# Minibinder design against phosphohistidine phosphatase SixA

The target is phosphohistidine phosphatase SixA from a Verrucomicrobiota bacterium.

Target sequence: MDLYFLRHGEADWPDWEKSDDERPLTKHGKKEMHEVAAFLKRLKTRPDLIVTSPLPRASQTAEIAAEHLKVKCREDKLLAPGFGRHELERLLKKYPADSLMIVGHEPDFTHTISQLTGGSLKLSKAGVALVELNRSWRNGRLLWLFPPKFSRKIK

Starting binder sequence: SRERRLIRAVVRLALEVFGFKSADYYEENGHFYIVFEDDDELQFAISASPENLALFERLARQQ

This is the structural model for those sequences.
Amino acid sequence: MDLYFLRHGEADWPDWEKSDDERPLTKHGKKEMHEVAAFLKRLKTRPDLIVTSPLPRASQTAEIAAEHLKVKCREDKLLAPGFGRHELERLLKKYPADSLMIVGHEPDFTHTISQLTGGSLKLSKAGVALVELNRSWRNGRLLWLFPPKFSRKIK
Amino acid sequence: SRERRLIRAVVRLALEVFGFKSADYYEENGHFYIVFEDDDELQFAISASPENLALFERLARQQ
Repeated sequence: MDLYFLRHGEADWPDWEKSDDERPLTKHGKKEMHEVAAFLKRLKTRPDLIVTSPLPRASQTAEIAAEHLKVKCREDKLLAPGFGRHELERLLKKYPADSLMIVGHEPDFTHTISQLTGGSLKLSKAGVALVELNRSWRNGRLLWLFPPKFSRKIK
Repeated sequence: SRERRLIRAVVRLALEVFGFKSADYYEENGHFYIVFEDDDELQFAISASPENLALFERLARQQ
């Protein structure tokens, strides 16, 4: 099974006065996510489904990816902050698929990838990682991990 | 070998085109990774498999 981890784009508003959970993507964050999604399309990335944290910065990221990749998108609060291996197992049972893209937050995704692959890797904002899971979903192989600047230079 | 050529192309792409500053090799659970890091601690990583290396060799040739 192929599992894509997509970390939400930039949402760093200097004078944000509403709830932190309500922070949307910045203008730069949206532009960057369009570039990343276009790159994923050129790699022929075709998950069967995209599932996202309901927080606006994540759902907006997922919507941009879904538009470019022509894949359906669902919100699931299992991907909200606090996501880990237990939530991943529940998510995979809930959405059976050969390939799945999940959109969420740090440090959750870096920790989960490390636990699955044994590596010590850091997923950047707008970064993407592909993990090939074994049949138990407890371990996997990291196939690749990309920061967003990769997308801007491979055109 | 083809694998060695592909590894060199990926390393060149990361260090020379994308400005990563270091490359480290890791082996975990029988799987082999190349990890690149830049001055901002951004990471690029790839499994050293023929399929992955060939994918990124194509990307390197376009630069």

All structures and binding effects here are computed predictions, and experiments might show otherwise.

## Strand 3 and the approach to helix 2

The first step makes the edit L42E in the binder's third strand, where Leu42 only grazes the target's Ser124, Pro147 and Lys149. The variant's predicted affinity for the target increases, and it replaces the starting design as the reference, the design on which further edits are made and judged. Glu42 rests against target Pro147. A carboxylate may suit the surroundings of target Lys149 better than a poorly buried leucine, but no salt bridge appears, so the contacts leave the gain largely unexplained.

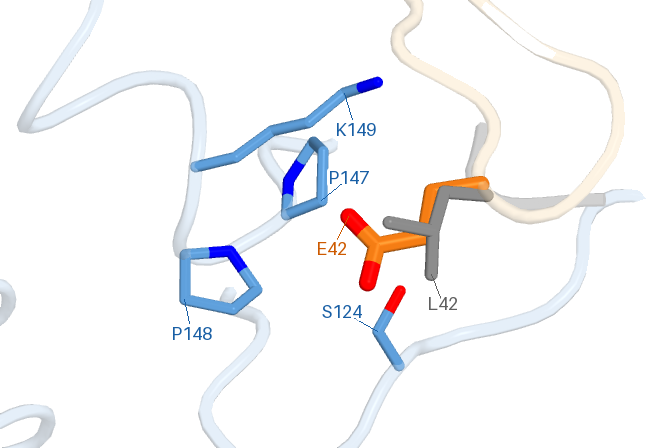
L42E, with the old side chain in gray, the new one in orange, and target Ser124, Pro147, Pro148 and Lys149 in blue. These views use one predicted model apiece and draw its polar contacts as dashes; the description keeps to bonds found in a majority of the models.

N52Y changes a residue in binder helix 2, where Asn52 hydrogen-bonds to the backbone of target Leu143. Following this edit, the complex is predicted to be more stable, and the variant becomes the reference. Tyr52 lies against target Leu143 and Trp144. The asparagine's hydrogen bond goes, as do a few other contacts, including that of binder Ile46 with target Trp144. Covering nonpolar surface with an aromatic ring probably outweighs these losses.

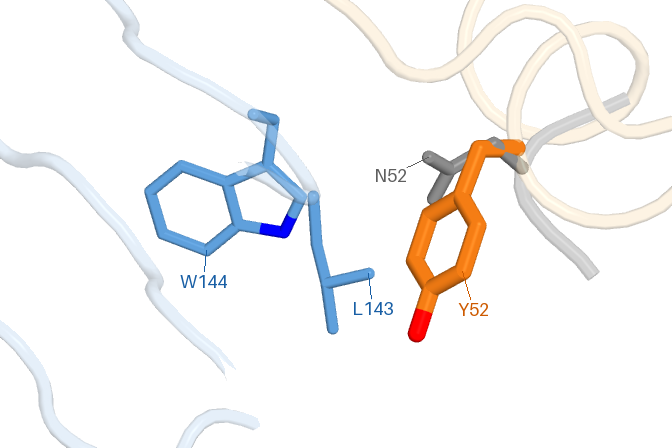
N52Y beside target Leu143 and Trp144.

S49E falls in the binder loop between strand 3 and helix 2, where Ser49 has no lasting contact with the target. There is reason to expect that it makes binding stronger, and it joins L42E and N52Y in the reference. Glu49 forms a salt bridge with target Arg141, the likely source of the gain, since serine has neither the length nor the charge for one. Elsewhere, binder Phe56 meets target Phe146, while binder Leu59 leaves target Ile154.

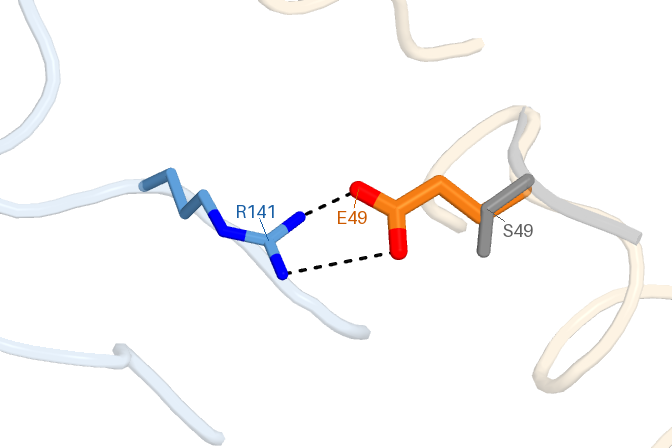
S49E with target Arg141.

A45G removes the methyl group from Ala45 in binder strand 3, whose backbone hydrogen-bonds to that of target Leu145. Its computed effect on binding, judged against the reference, is neutral, so alanine stays. Gly45 makes the same bond, and binder Tyr33 adds one to the backbone of target Gly119. This position seems to work through main-chain pairing, which either residue can provide.

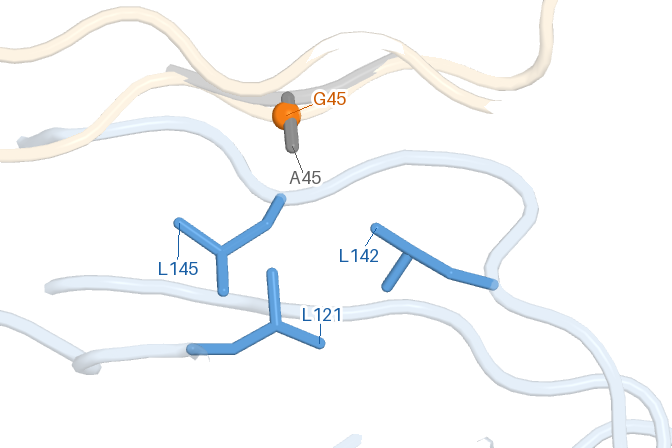
A45G among target Leu121, Leu142 and Leu145.

## Strand 2 and the binder's C-terminus

Y33F takes the hydroxyl off Tyr33, which sits in binder strand 2 against target Leu142. With this edit, the binder is expected to bind the target just as before, and the reference is unchanged. Phe33 touches target Leu142 and Gly119, while binder Leu55 and Phe56 lose contact with target Leu43 and Phe146, respectively. The ring appears sufficient for the packing here.

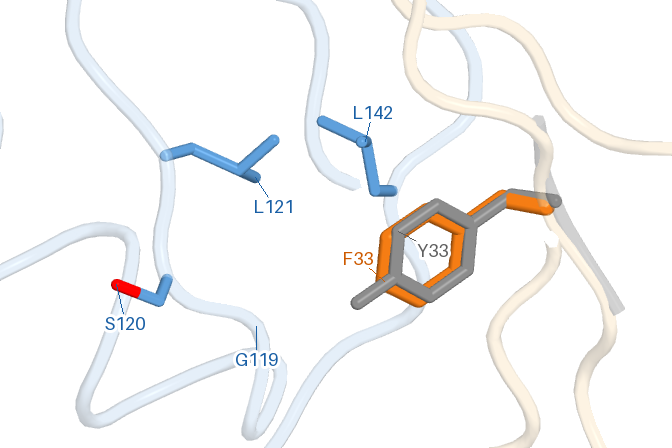
Y33F near target Gly119, Ser120, Leu121 and Leu142.

Q63A shortens the binder's C-terminal residue, Gln63, which lies against target Lys153 and Ile154. The variant's modelled affinity is maintained, and the edit is not carried forward. Ala63 touches only target Ile154. Binder Leu59 also reaches that residue, and binder Phe56 parts from target Phe146. Chain ends are often mobile, which may be why the glutamine's extra reach matters little.

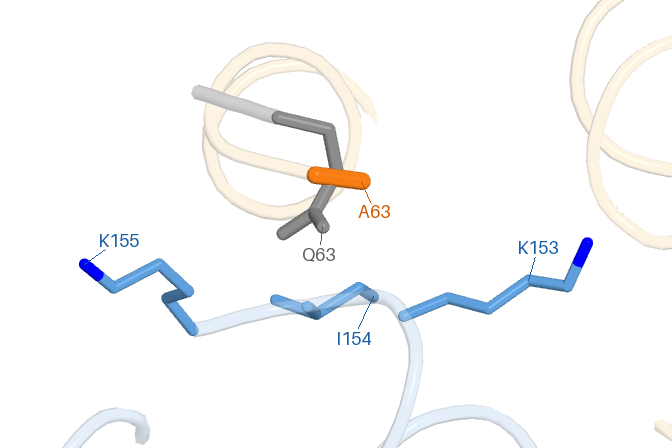
Q63A alongside target Lys153, Ile154 and Lys155.

V35I adds a carbon to Val35 in binder strand 2, a residue in contact with target Leu121. Following the edit, the complex is predicted to be about equally stable, so the reference keeps valine. Ile35 meets the same leucine, and the contact between binder Phe56 and target Phe146 drops out. Both side chains are branched, nonpolar and well suited to a strand, and the larger one finds no new partner.

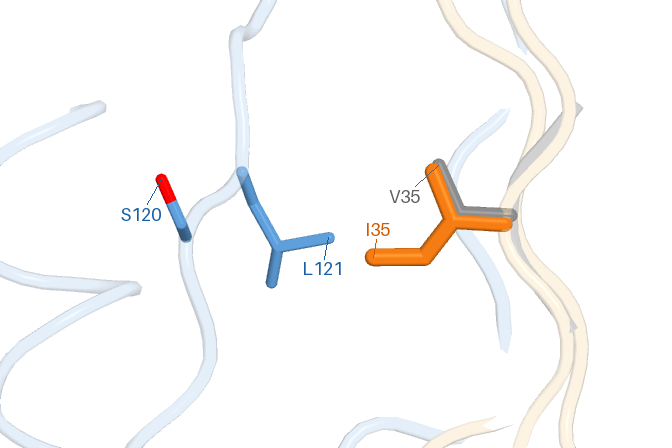
V35I next to target Ser120 and Leu121.

## The target's helices and the Gly118 loop

F20Y adds a hydroxyl to Phe20, a binder loop residue that leans on target Lys149 and Phe150. There is reason to expect that this makes binding neither stronger nor weaker, and the reference stands. Tyr20 keeps both partners, while binder Leu59 gains target Ile154 and binder Phe56 loses target Phe146. The hydroxyl forms no hydrogen bond with the target, so the shared ring probably does the work.

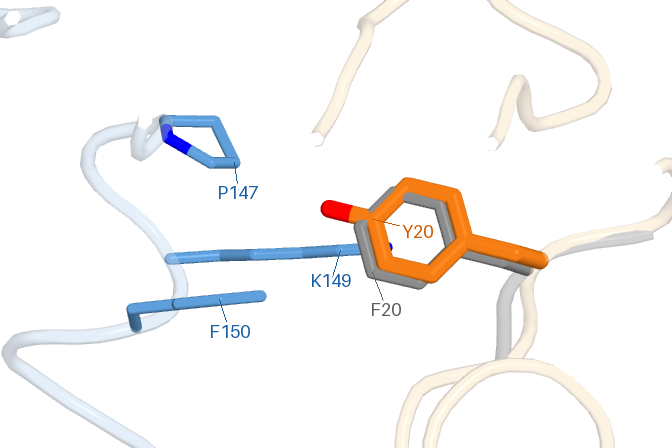
F20Y with target Pro147, Lys149 and Phe150.

L59V puts a smaller side chain in binder helix 2, where Leu59 touches target Leu43. Against the reference, the predicted effect on binding is neutral, and leucine is retained. Val59 contacts target Phe39, Arg42 and Leu43, and binder Val17 reaches target Ile154. However, binder Phe18, Gln43 and Tyr52 give up packing against target Lys153, Lys122 and Trp144, respectively. These gains and losses may roughly cancel.

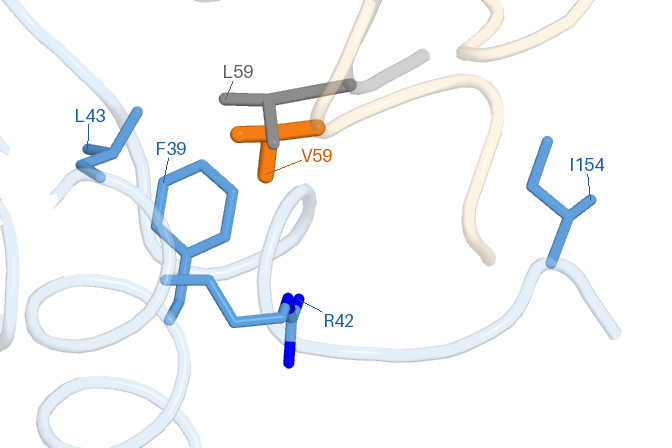
L59V among target Phe39, Arg42, Leu43 and Ile154.

E28K reverses the charge of Glu28 in binder strand 1, which rests on target Gly118. With this edit, the model suggests the binder may well bind just as before, and glutamate stays. Lys28 rests on the same glycine, while binder His31 loses its hydrogen bond to the backbone of target Leu142. Neither charge forms a salt bridge with the target from here, which probably explains the indifference.

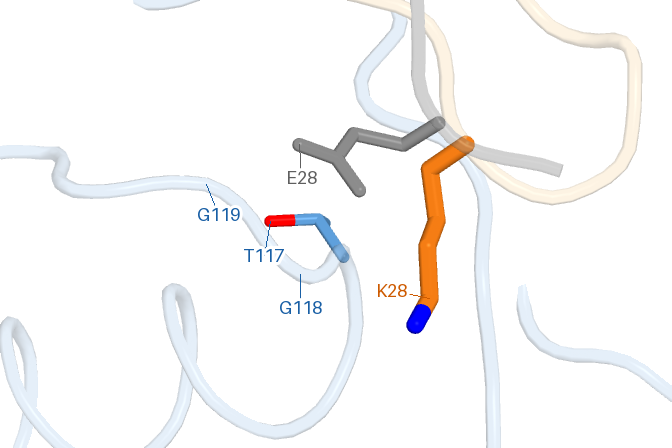
E28K beside target Thr117, Gly118 and Gly119.

## Around target Phe150 and Thr117

F56M replaces the ring of Phe56 in binder helix 2, which sits against target Phe146, Phe150 and Ile154. The variant's predicted affinity decreases, and the reference keeps phenylalanine. Met56 still touches both target phenylalanines but not Ile154, which binder Leu59 picks up. A slim, flexible side chain probably fills this hydrophobic patch less completely than a broad aromatic ring.

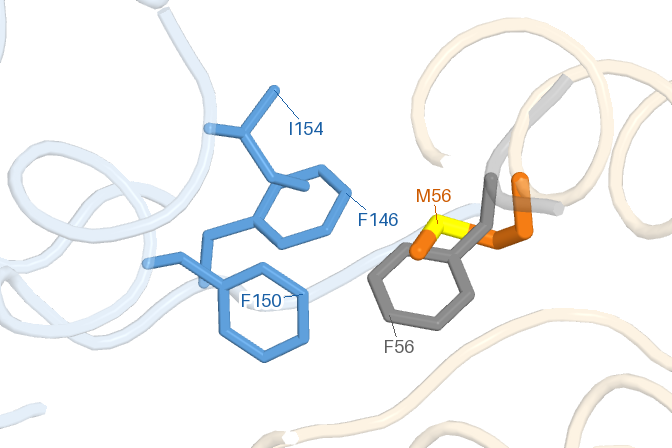
F56M with target Phe146, Phe150 and Ile154.

F18Y alters binder helix 1, where Phe18 contacts target Phe150, Lys153 and Ile154 and hydrogen-bonds through its backbone to target Lys149. Following the edit, the modelled complex is about as stable as the reference, which stays in place. Tyr18 retains all of these contacts except Lys153. Binder Leu59 now touches target Arg42, and binder Gln63 bonds to the backbone of target Phe150. The site apparently has room for a hydroxyl without rewarding it.

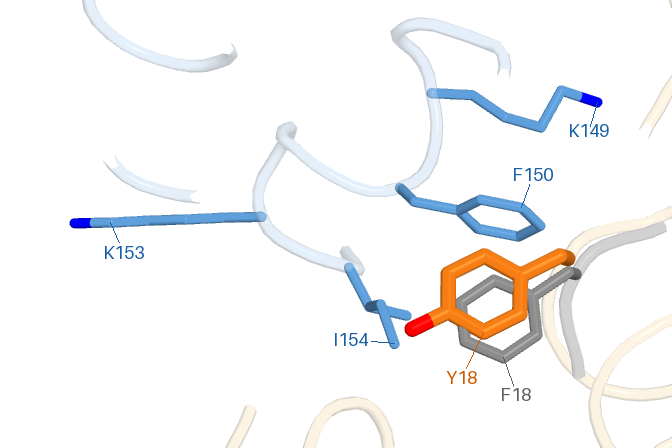
F18Y near target Lys149, Phe150, Lys153 and Ile154.

E28T swaps binder Glu28, the strand 1 neighbor of target Gly118, for a short, uncharged residue. Binding is expected to be neither stronger nor weaker, and the edit is set aside. Thr28 keeps the glycine contact and adds a hydrogen bond to the backbone of target Thr117. That bond may merely replace one with water, leaving little net gain.

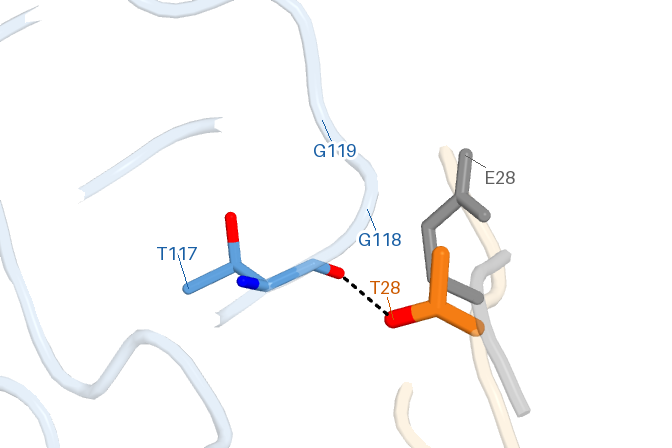
E28T alongside target Thr117, Gly118 and Gly119.

F44M changes Phe44 in binder strand 3, whose ring lies against target Phe146, Pro147 and Phe150. The computed effect on binding, relative to the reference, is neutral, and phenylalanine remains. Met44 reaches the same residues. Nearby contacts rearrange: among other changes, binder Glu42 meets target Lys149 and binder Phe20 leaves target Phe150. Methionine may be tolerated here because it preserves the ring's partners, which it does not fully do at binder position 56.

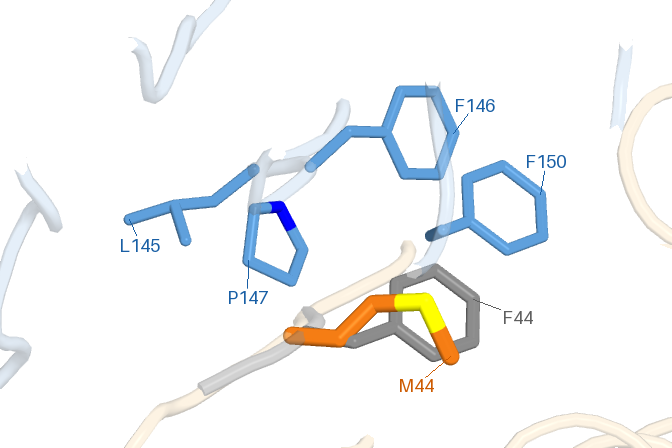
F44M among target Leu145, Phe146, Pro147 and Phe150.

F56Q puts a polar amide in binder helix 2, in place of the Phe56 ring that contacts target Phe146, Phe150 and Ile154. With this edit, the binder is predicted to bind far less avidly, and the reference is kept. Gln56 makes no persistent contact with the target, and the binder shifts position. Binder Phe18 and His31 lose their hydrogen bonds to target Lys149 and Leu142. Binder Leu6 now meets target Arg42 and Leu43, and binder Arg2 comes close to the like-charged target Lys44. The likely cause is the loss of a hydrophobic anchor that methionine partly supplies and glutamine cannot.

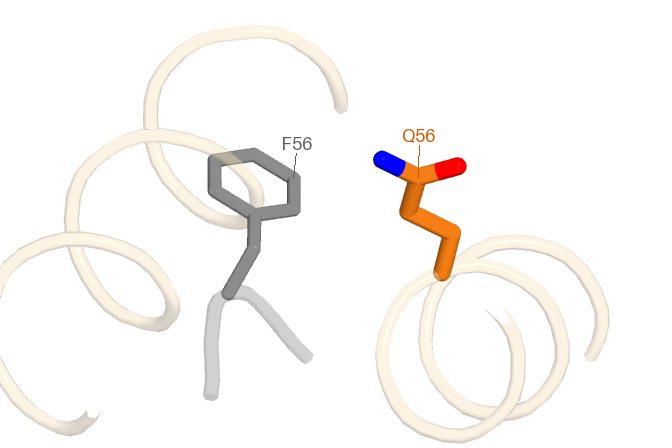
F56Q, with the old binder laid onto the new pose and no target residue near enough to draw.

E28N places a short amide in binder strand 1, where Glu28 touches target Gly118. The variant's predicted affinity is maintained, and the reference does not change. Asn28 hydrogen-bonds to the backbone of target Thr117 but no longer rests on the glycine. With glutamate, lysine, threonine and asparagine all faring alike, this position seems to depend little on which polar side chain it carries.

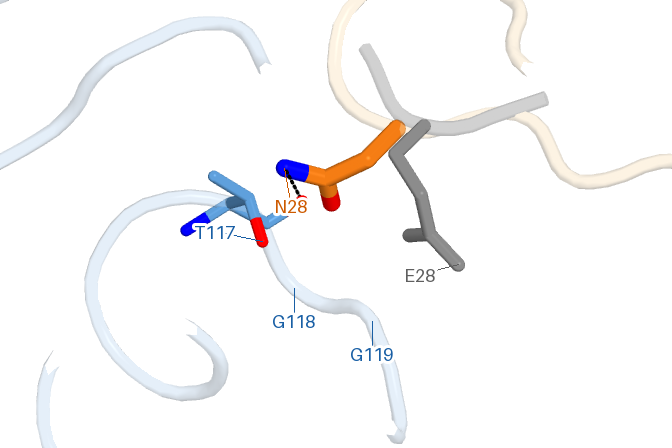
E28N next to target Thr117, Gly118 and Gly119.

## The whole interface

The best design carries L42E, N52Y and S49E. It is predicted to bind far better than the starting design, and its interface is modelled with confidence.

Final binder sequence: SRERRLIRAVVRLALEVFGFKSADYYEENGHFYIVFEDDDEEQFAISAEPEYLALFERLARQQ

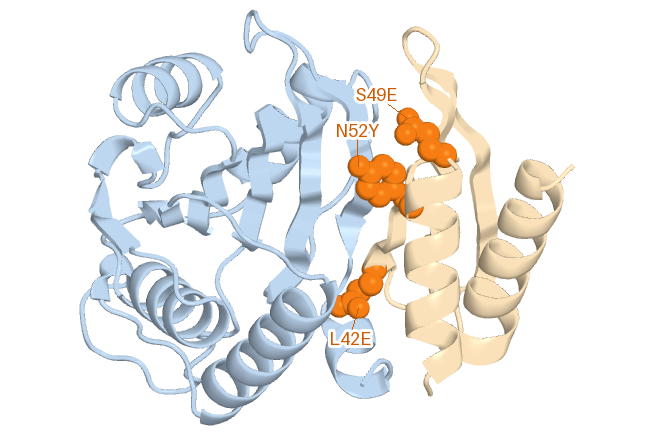
The final complex, with the target in pale blue, the binder in pale orange and the side chains that differ from the start as orange spheres.

The predictions favor a binder that pairs a strand with the target, through the backbones of binder Ala45 and Ser47 and target Leu145 and Leu143, and covers the hydrophobic patch around target Phe146, Phe150 and Ile154. Binder Phe18, Phe20, Phe44 and Phe56 supply that cover. Position 56 does best with phenylalanine among the residues tried, whereas 18 and 20 accept tyrosine and 44 accepts methionine.

Around this core, the predictions favor tyrosine at binder position 52 against target Leu143 and Trp144, glutamate at 49 opposite target Arg141, and, for less clear reasons, glutamate at 42. Binder Asp38 and Glu41 form salt bridges with target Lys149 and Lys122, though no step tests their worth. The edits tried at binder positions 28, 33, 35, 45, 59 and 63 make little predicted difference, even when they add a hydrogen bond. The change to avoid is giving up the ring at binder position 56, above all for a polar side chain.